# Fitting a nanobody to a bacterial DUF503 protein

How can one binding surface satisfy both a strand and a helix? This site on a bacterial DUF503 domain-containing protein offers a strand with backbone groups to pair and hydrophobic side chains to cover, beside a helix carrying acidic and polar residues.

Target: MIIGVRTFDLYIPGCRSLKEKRFVVKSLRDKIRSRFNVSVAEVDHHDLWQRVKIAVVVVNTSADYTNGLLDKVLQIVESERRVNIIEIQTELL

Starting nanobody: QVQLVESGGGLVQPGGSLRLSCAASGFTFSGYSMGWYRQAPGKQRELVARFWGGGETNYADSVKGRFTISGDNAKNTVYLQMNSLKPEDTAVYYCNALEKFVAPGVIVYLYWGQGTQVTVSS

Computed backbone of the complex, before any changes:
Amino acid sequence: MIIGVRTFDLYIPGCRSLKEKRFVVKSLRDKIRSRFNVSVAEVDHHDLWQRVKIAVVVVNTSADYTNGLLDKVLQIVESERRVNIIEIQTELL
Amino acid sequence: QVQLVESGGGLVQPGGSLRLSCAASGFTFSGYSMGWYRQAPGKQRELVARFWGGGETNYADSVKGRFTISGDNAKNTVYLQMNSLKPEDTAVYYCNALEKFVAPGVIVYLYWGQGTQVTVSS
């Protein structure tokens, strides 16, 4: 059993409220979940308007498949113009 | 330890060209996806290009057809060829690296260089 976890520490420039932040985060989460069978959650910076850390989690039997899926998730996050990637952390369990 | 050092930035006239280099040390970059980002003053950092190897690349719409990312395994270096430069391409350009295959029991990070300034003005 392989559990893939990738966290994205993101900056949201120009965001002026938690409501605006939640809209951006929901939009990004919906894009990811519409294409992949993964769990997506906000895991840090809950009280900051211009920061969010999201975690993407997938369970599989293949490390190659898991890494490939997480790479495609990265493509979605990198294409999101409303966020800037500060840090990525990846672990397979 | 992973280090990325960008070079090749400078001042260039509109329509000109520059070639940025990102030299990697502490790892063999062929095991990594390599990316270029840029940040103009007062703007968000944005993707410019990412190179996964094997011919797979991703470019921002604003640079497609003008910029080309490539790698040289022998020199452990990734390049960004920038042609037909415009004033809106003025930014600090950052190289980054992400390991393509993460083995179980290992934690990896996105690694960033310190950046190189590109200024496009007459």
């Amino acid at each position: 059993m392989i559990i893939g976890v990738r966290t994205f520490d993101l900056y949201i420039p120009g965001c002026r409220s938690l409501k605006e932040k939640r809209f951006v985060v929901k939009s990004l989460r919906d894009k990811i979940r519409s294409r992949f069978n993964v769990s997506v959650a906000e895991v840090d910076h809950h009280d900051l308007w211009q920061r969010v850390k999201i975690a993407v989690v997938v369970v599989n039997t293949s490390a190659d498949y898991t890494n490939g899926l997480l790479d495609k998730v990265l493509q979605i996050v990198e294409s999101e113009r409303r966020v800037n990637i500060i840090e990525i952390q990846t672990e397979l369990l | 330890q992973v280090q990325l050092v960008e070079s090749g930035g400078g001042l260039v006239q509109p329509g000109g060209s520059l070639r940025l280099s990102c030299a990697a040390s502490g790892f063999t970059f062929s095991g990594y996806s390599m990316g270029w980002y840029r940040q103009a003053p007062g703007k968000q950092r944005e993707l410019v290009a990412r190179f996964w190897g094997g011919g797979e690349t991703n470019y921002a719409d604003s640079v497609k057809g003008r910029f080309t990312i490539s790698g040289d395994n022998a020199k452990n270096t990734v390049y960004l060829q920038m042609n037909s430069l415009k004033p809106e391409d003025t930014a600090v350009y950052y190289c980054n690296a992400l390991e393509k295959f993460v083995a179980p029991g290992v934690i990896v990070y996105l690694y960033w260089g310190q950046g190189t300034q590109v200024t496009v003005s007459s």

All structures here are computed, and effects on binding are judged from those models rather than measured. Numbering is sequential along each chain, not by an antibody scheme, and residues belong to the nanobody unless marked as the target's.

Initially, CDR3 pairs with the target strand around I88 to L92, while CDR2 and the framework meet the helix. Each mutant is built on the reference, the best design so far.

## R50->A/V102->T

In CDR2, R50 forms a salt bridge with target E78. In CDR3, V102 packs against target T90 and L92, and its backbone hydrogen-bonds to target N67. Is this mutant an improvement over the reference?

Prediction: No, a large step backward. No reliable complex emerges. Losing the charge pair or making a packed side chain polar could each be responsible.

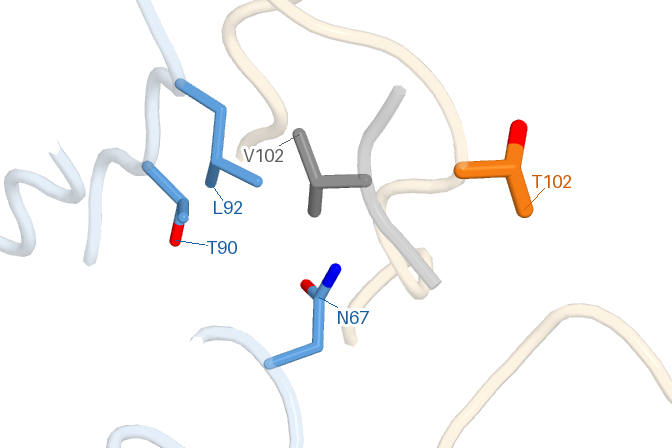
V102->T overlaid on the reference pose near target N67, T90 and L92, with old side chains gray, new ones orange and target residues blue. Throughout, dashed lines are the polar contacts of just the one model drawn; some don't hold up in repeat predictions, and the text doesn't count them.

## Y109->L/L110->Q

CDR3's Y109 rests against target Q89, while L110 meets target I88 through both backbone and side chain. Does this pair improve binding?

Prediction: No, a severe regression. The model settles on no trustworthy pose. Polar glutamine may suit the isoleucine poorly, though the lost ring could also matter.

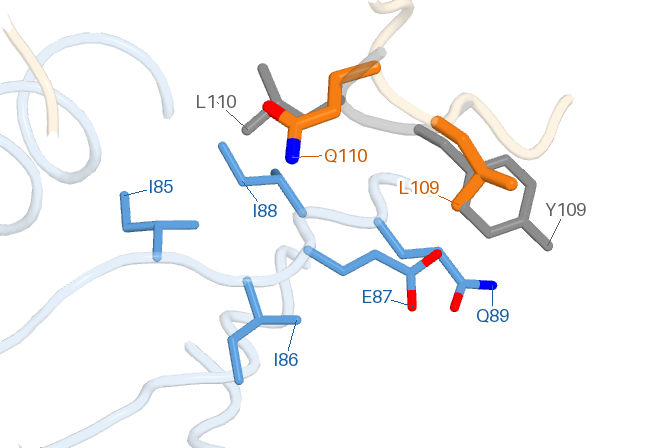
Y109->L/L110->Q beside target I85 to Q89.

## F101->L/G105->S

CDR3's F101 lies against target A63, D64 and N67, and G105 pairs with the backbone of target L92. Would this mutant bind more weakly or more strongly?

Prediction: More weakly, most likely. S105 keeps the pairing, but L101 takes over V102's contacts with target N67, T90 and L92, while K100 bridges to target D64. The ring may be needed to hold the loop in register.

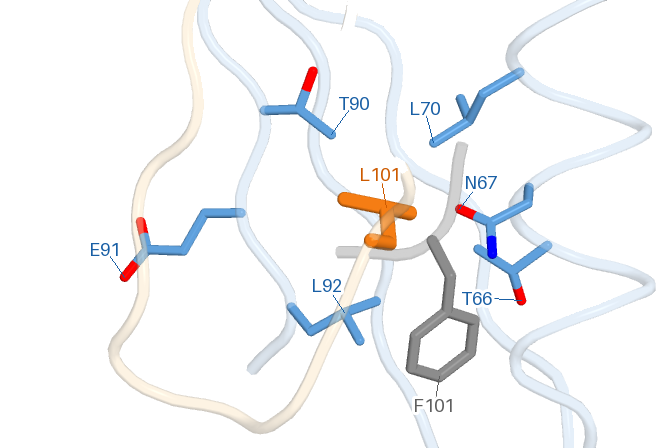
F101->L near target N67, T90 and L92, with the old binder overlaid on the new pose.

## W52->R/F101->Y

CDR2's W52 leans on target Q75, and F101 covers target A63, D64 and N67. Is this combination an improvement?

Prediction: Yes, and it becomes the reference. R52 still touches target Q75 and adds a salt bridge to target D71. Y101 preserves the ring's contacts, though V108 stops packing against target T90. A positive charge plausibly suits this acidic helix, but the two substitutions share the credit.

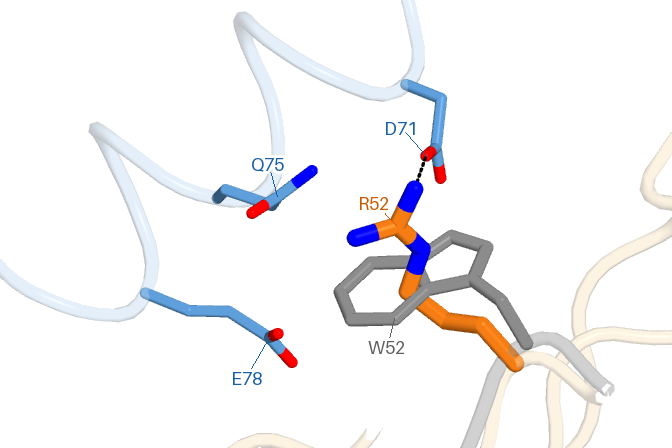
W52->R with target D71, Q75 and E78.

## L98->S/Y101->L

CDR3's L98 packs against target I88, and Y101 sits on the helix around target D64. Does this mutant represent a gain?

Prediction: No, a large loss, with no dependable pose. Both substitutions remove nonpolar surface, which may leave the loop poorly anchored on strand and helix alike.

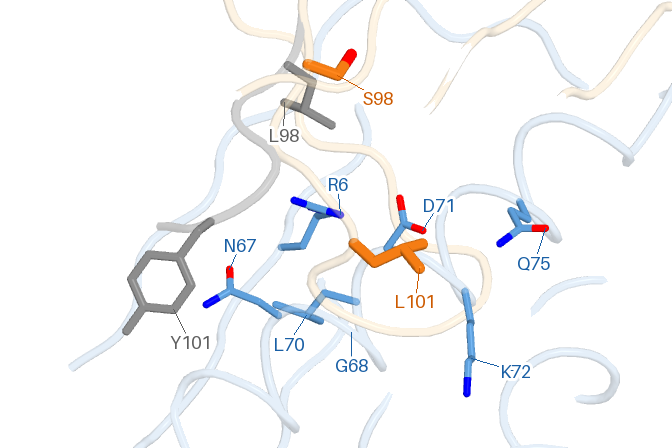
L98->S/Y101->L overlaid on the reference pose near target R6, N67, L70 and D71.

## A103->R/V108->S

In CDR3, A103 only grazes target L92, and V108 pairs with the backbone of target T90. Would binding be weaker or stronger?

Prediction: Stronger, most likely, and both substitutions are carried forward. R103 remains peripheral and S108 keeps the backbone bond, so the contacts do not explain the gain.

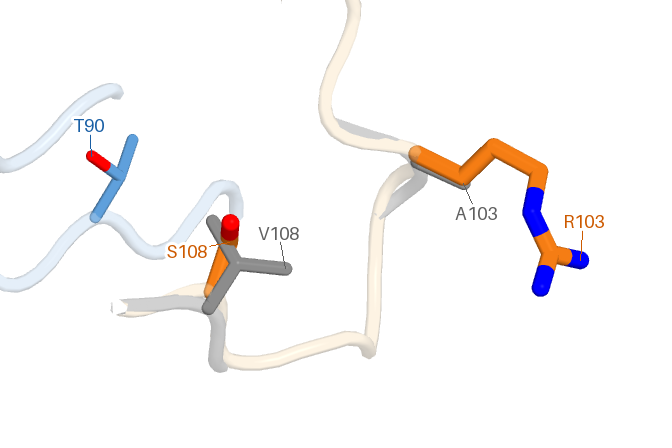
A103->R/V108->S with target T90.

## E56->H/V102->Y

CDR2's E56 brushes target Q75, while V102 sits against target N67, T90 and L92. Is this mutant better than the reference?

Prediction: No, much worse. H56 makes no lasting contact. Y102 hydrogen-bonds to target R6 and N58 reaches target Q75, but Y101 loses target A63 and N67, and R52 loses a salt bridge to target E78. The bulky new ring probably displaces its neighbor.

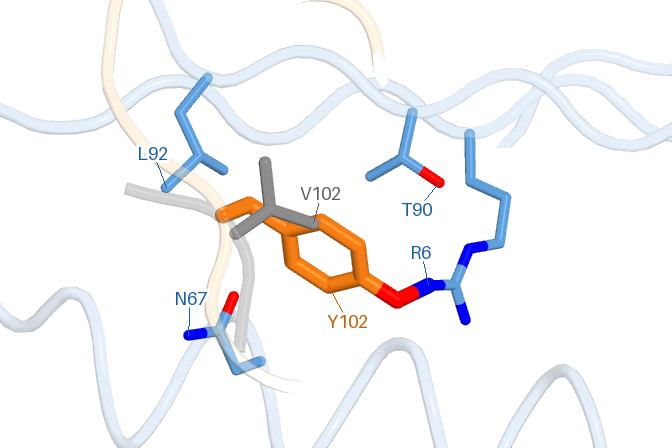
V102->Y among target R6, N67, T90 and L92.

## R103->L/L110->A

R103 lies at the fringe of target L92, and L110 pairs with and packs against target I88. Does this pair improve binding?

Prediction: No, a major regression. L103 stays marginal and A110 still meets target I88, but P104 leaves target A63 and framework W112 loses its hydrogen bond to the target I86 backbone. Alanine may be too small to seat this stretch.

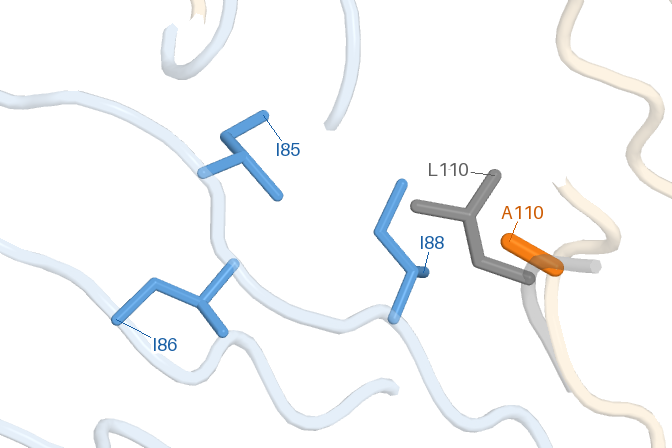
L110->A beside target I85, I86 and I88.

## R52->K/L110->I

In the reference, R52 bridges to target D71 and E78 and touches target Q75, while L110 lies against target I88. Would these conservative substitutions weaken or strengthen binding?

Prediction: Weaken it, most likely. I110 keeps its contacts and adds target E87, but K52 retains only target Q75. Lysine has the charge without arginine's broad hydrogen-bonding group, which may explain the missing bridges.

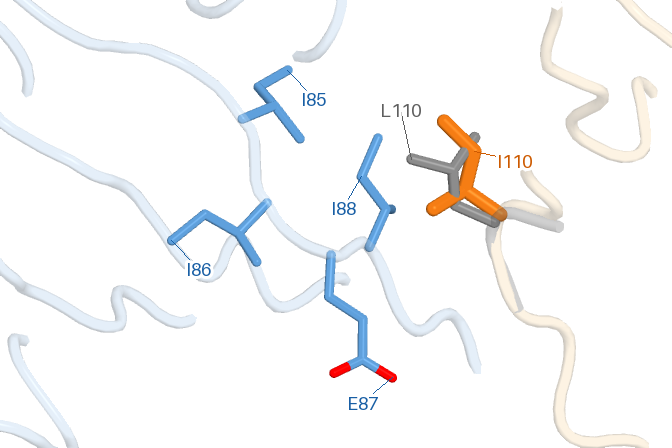
L110->I beside target I85 to I88.

## G105->R/S108->D

G105 and S108 pair with the backbone at target L92 and T90, respectively. Is this mutant an improvement?

Prediction: No, a long step backward, with no credible complex. Aspartate is a poor strand former and would lie near target E91, while arginine may restrict a turn that glycine allows.

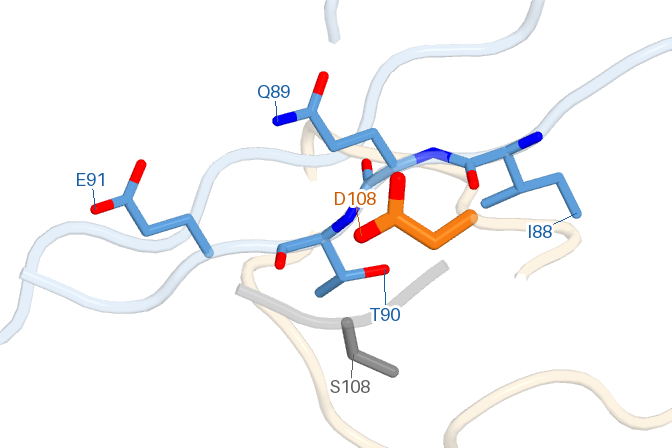
S108->D overlaid on the reference pose beside target I88 to E91.

## L98->V/Y101->N

L98 contacts target I88. Y101 covers target A63, D64 and N67, also hydrogen-bonding to that aspartate. Does this mutant represent an improvement?

Prediction: No, a regression. V98 touches target L74 instead, N101 hardly reaches the helix, and P104 loses target A63. Both replacements seem too short to reproduce the original packing.

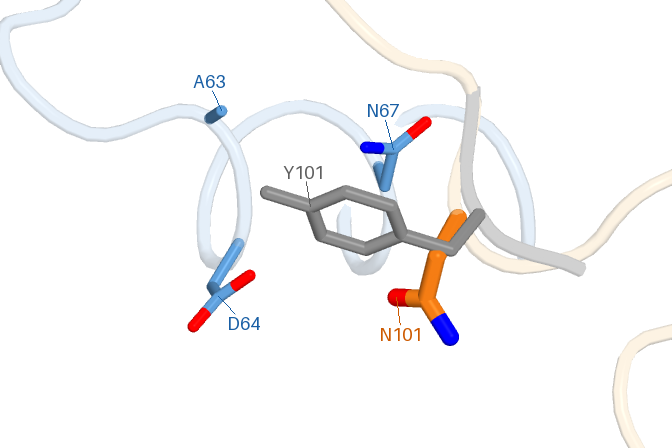
Y101->N with target A63, D64 and N67.

## E56->H/Y109->F

E56 makes only glancing contact with target Q75, and Y109 rests on target Q89. Would binding be weaker or stronger?

Prediction: Probably neither; the two are roughly equal and the reference stays. H56 has no stable partner, and F109 keeps the packing, so the hydroxyl appears dispensable. This also points to V102->Y as the likelier problem in the earlier E56->H mutant.

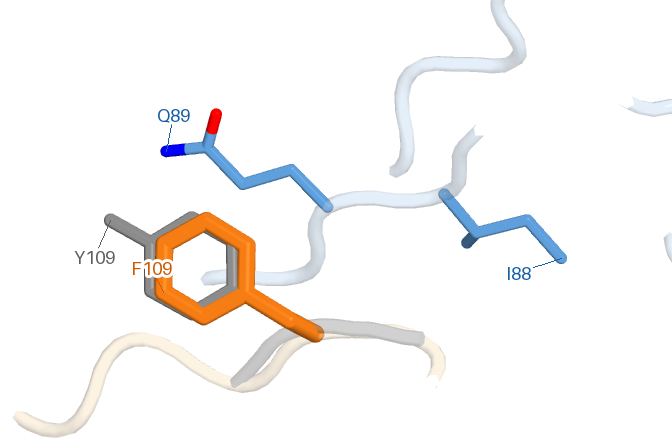
Y109->F beside target I88 and Q89.

## G53->S/V106->Q

CDR2's G53 has no steady partner, and CDR3's V106 skims target T90, E91 and L92. Is this mutant better than the reference?

Prediction: Yes, an improvement, and it becomes the reference. S53 packs against and hydrogen-bonds to target D71, while Q106 pairs with the target L92 backbone. A small hydroxyl beside the acid and fuller strand pairing could both contribute.

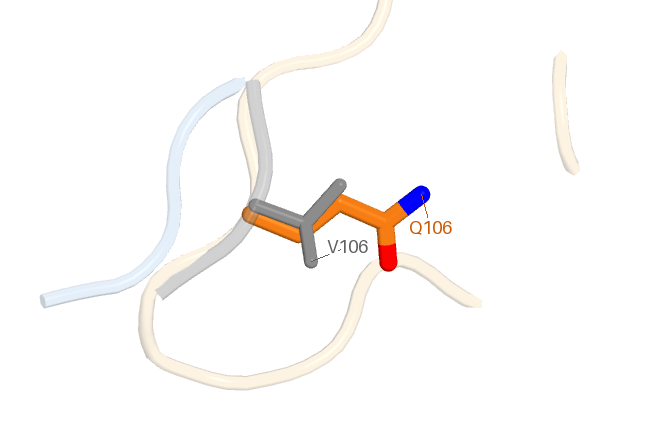
V106->Q, with no target residue close enough to draw.

## Y109->L/L110->M

Y109 and L110 lie against target Q89 and I88, respectively. Does this pair improve binding?

Prediction: No, a regression. Both positions keep their contacts and framework Q44 gains target P13, but L98 loses target I88 and S53 loses its hydrogen bond to target D71. Different shapes may shift the binder even when they remain hydrophobic.

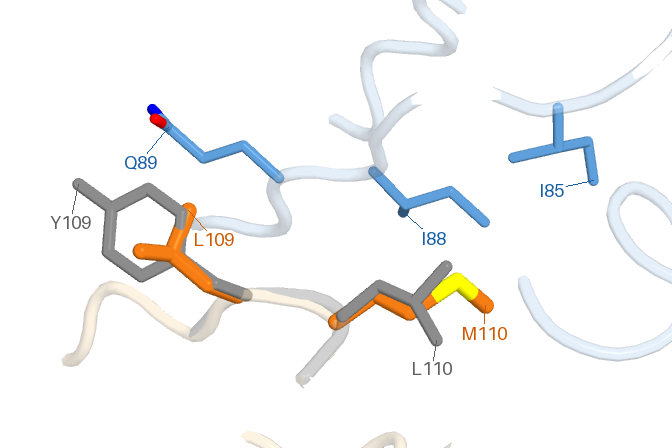
Y109->L/L110->M beside target I85, I88 and Q89.

## Y101->A/I107->K

Y101 covers target A63, D64 and N67, and CDR3's I107 packs against target Q89 and E91. Would this mutant bind more weakly or more strongly?

Prediction: Far more weakly, most likely. A101 moves toward target L92, and K107 touches target E91 without a salt bridge. R45, R52 and S53 also lose contacts. The shift resembles that seen with L101, again suggesting that the ring positions the loop.

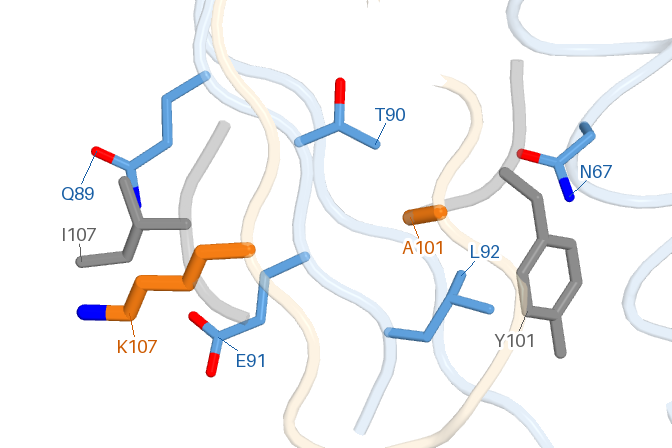
Y101->A/I107->K near target N67 and Q89 to L92, with the old binder overlaid on the new pose.

## R52->A/N58->S

R52 bridges to target D71 and leans on target Q75, which CDR2's N58 only brushes. Is this mutant an improvement?

Prediction: No, a step backward. A52 scarcely reaches target Q75 and S58 has no lasting contact, although Y101 gains a hydrogen bond to target D64. As with lysine at 52, the missing salt bridge is the likely cost.

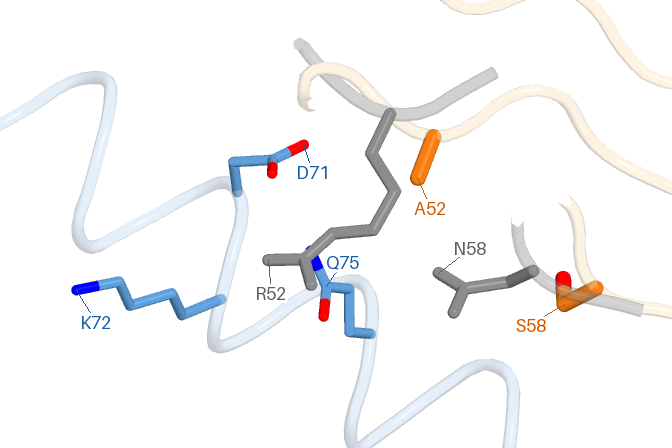
R52->A/N58->S near target D71, K72 and Q75.

## S53->R/L98->E

S53 hydrogen-bonds to target D71, and L98 packs against target I88. Does this mutant represent a gain?

Prediction: No, a large regression. R53 bridges to target D64 and E98 to target R6, but E98 also sits near the like-charged target D71, and Q106 loses its backbone pairing. Repulsion and lost hydrophobic packing may outweigh the new charge pairs.

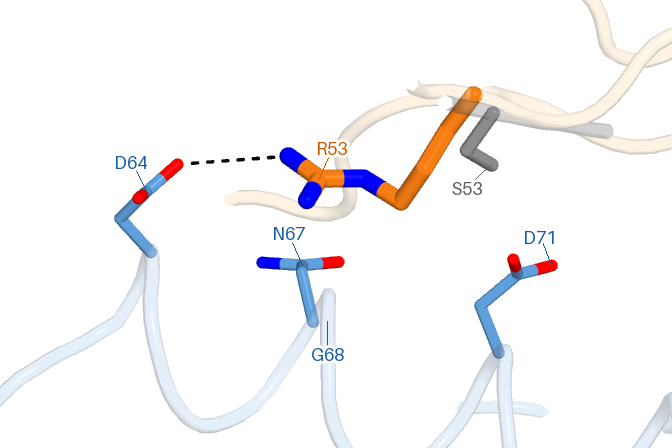
S53->R with target D64, N67, G68 and D71.

## S53->G/S108->N

S53 meets target D71, and S108 pairs with the backbone of target T90. Would binding be weaker or stronger?

Prediction: Weaker, most likely. N108 keeps the backbone bond and Y101 gains a hydrogen bond to target D64, but G53 loses hold of the helix. That supports a role for the serine at 53, although asparagine, like aspartate, may also suit the strand poorly.

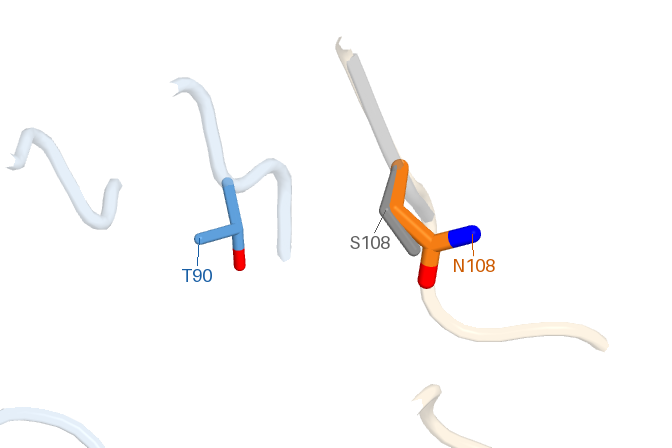
S108->N beside target T90.

## What this target wants

The best design carries W52->R/G53->S/F101->Y/A103->R/V106->Q/V108->S. It has a confidently modelled interface and is predicted to bind far better than the starting nanobody.

Final nanobody: QVQLVESGGGLVQPGGSLRLSCAASGFTFSGYSMGWYRQAPGKQRELVARFRSGGETNYADSVKGRFTISGDNAKNTVYLQMNSLKPEDTAVYYCNALEKYVRPGQISYLYWGQGTQVTVSS

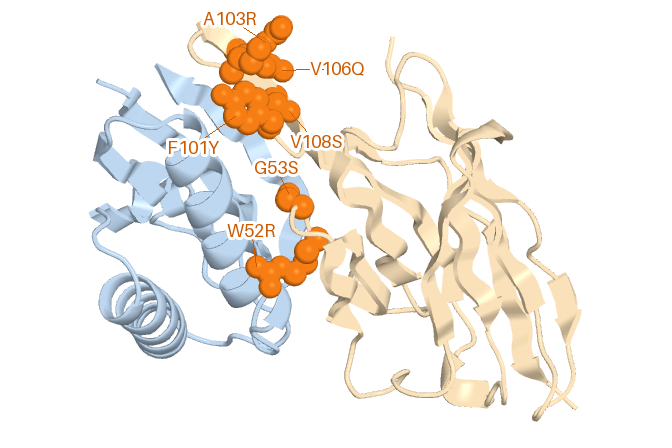
The final complex, with the target pale blue, the binder pale orange and substituted side chains as orange spheres.

Along the strand, the predictions favor backbone pairing from binder positions 105, 106, 108 and 110 to target L92, T90 and I88. They favor leucines at 98 and 110 against target I88, a compact valine at 102, serine at 108 and an aromatic ring at 109.

Along the helix, they favor a ring at 101 over target A63, D64 and N67, with R52 and a small hydroxyl at 53 meeting target D71. R50 and framework Y37 engage target E78, and framework D61 pairs with target R81.

Because substitutions come in pairs, individual roles remain inferences. Still, the models argue against removing the ring at 101, enlarging 102, replacing either leucine or placing acids at 98 or 108. They give little reward for a new salt bridge that comes at the expense of packing and strand pairing.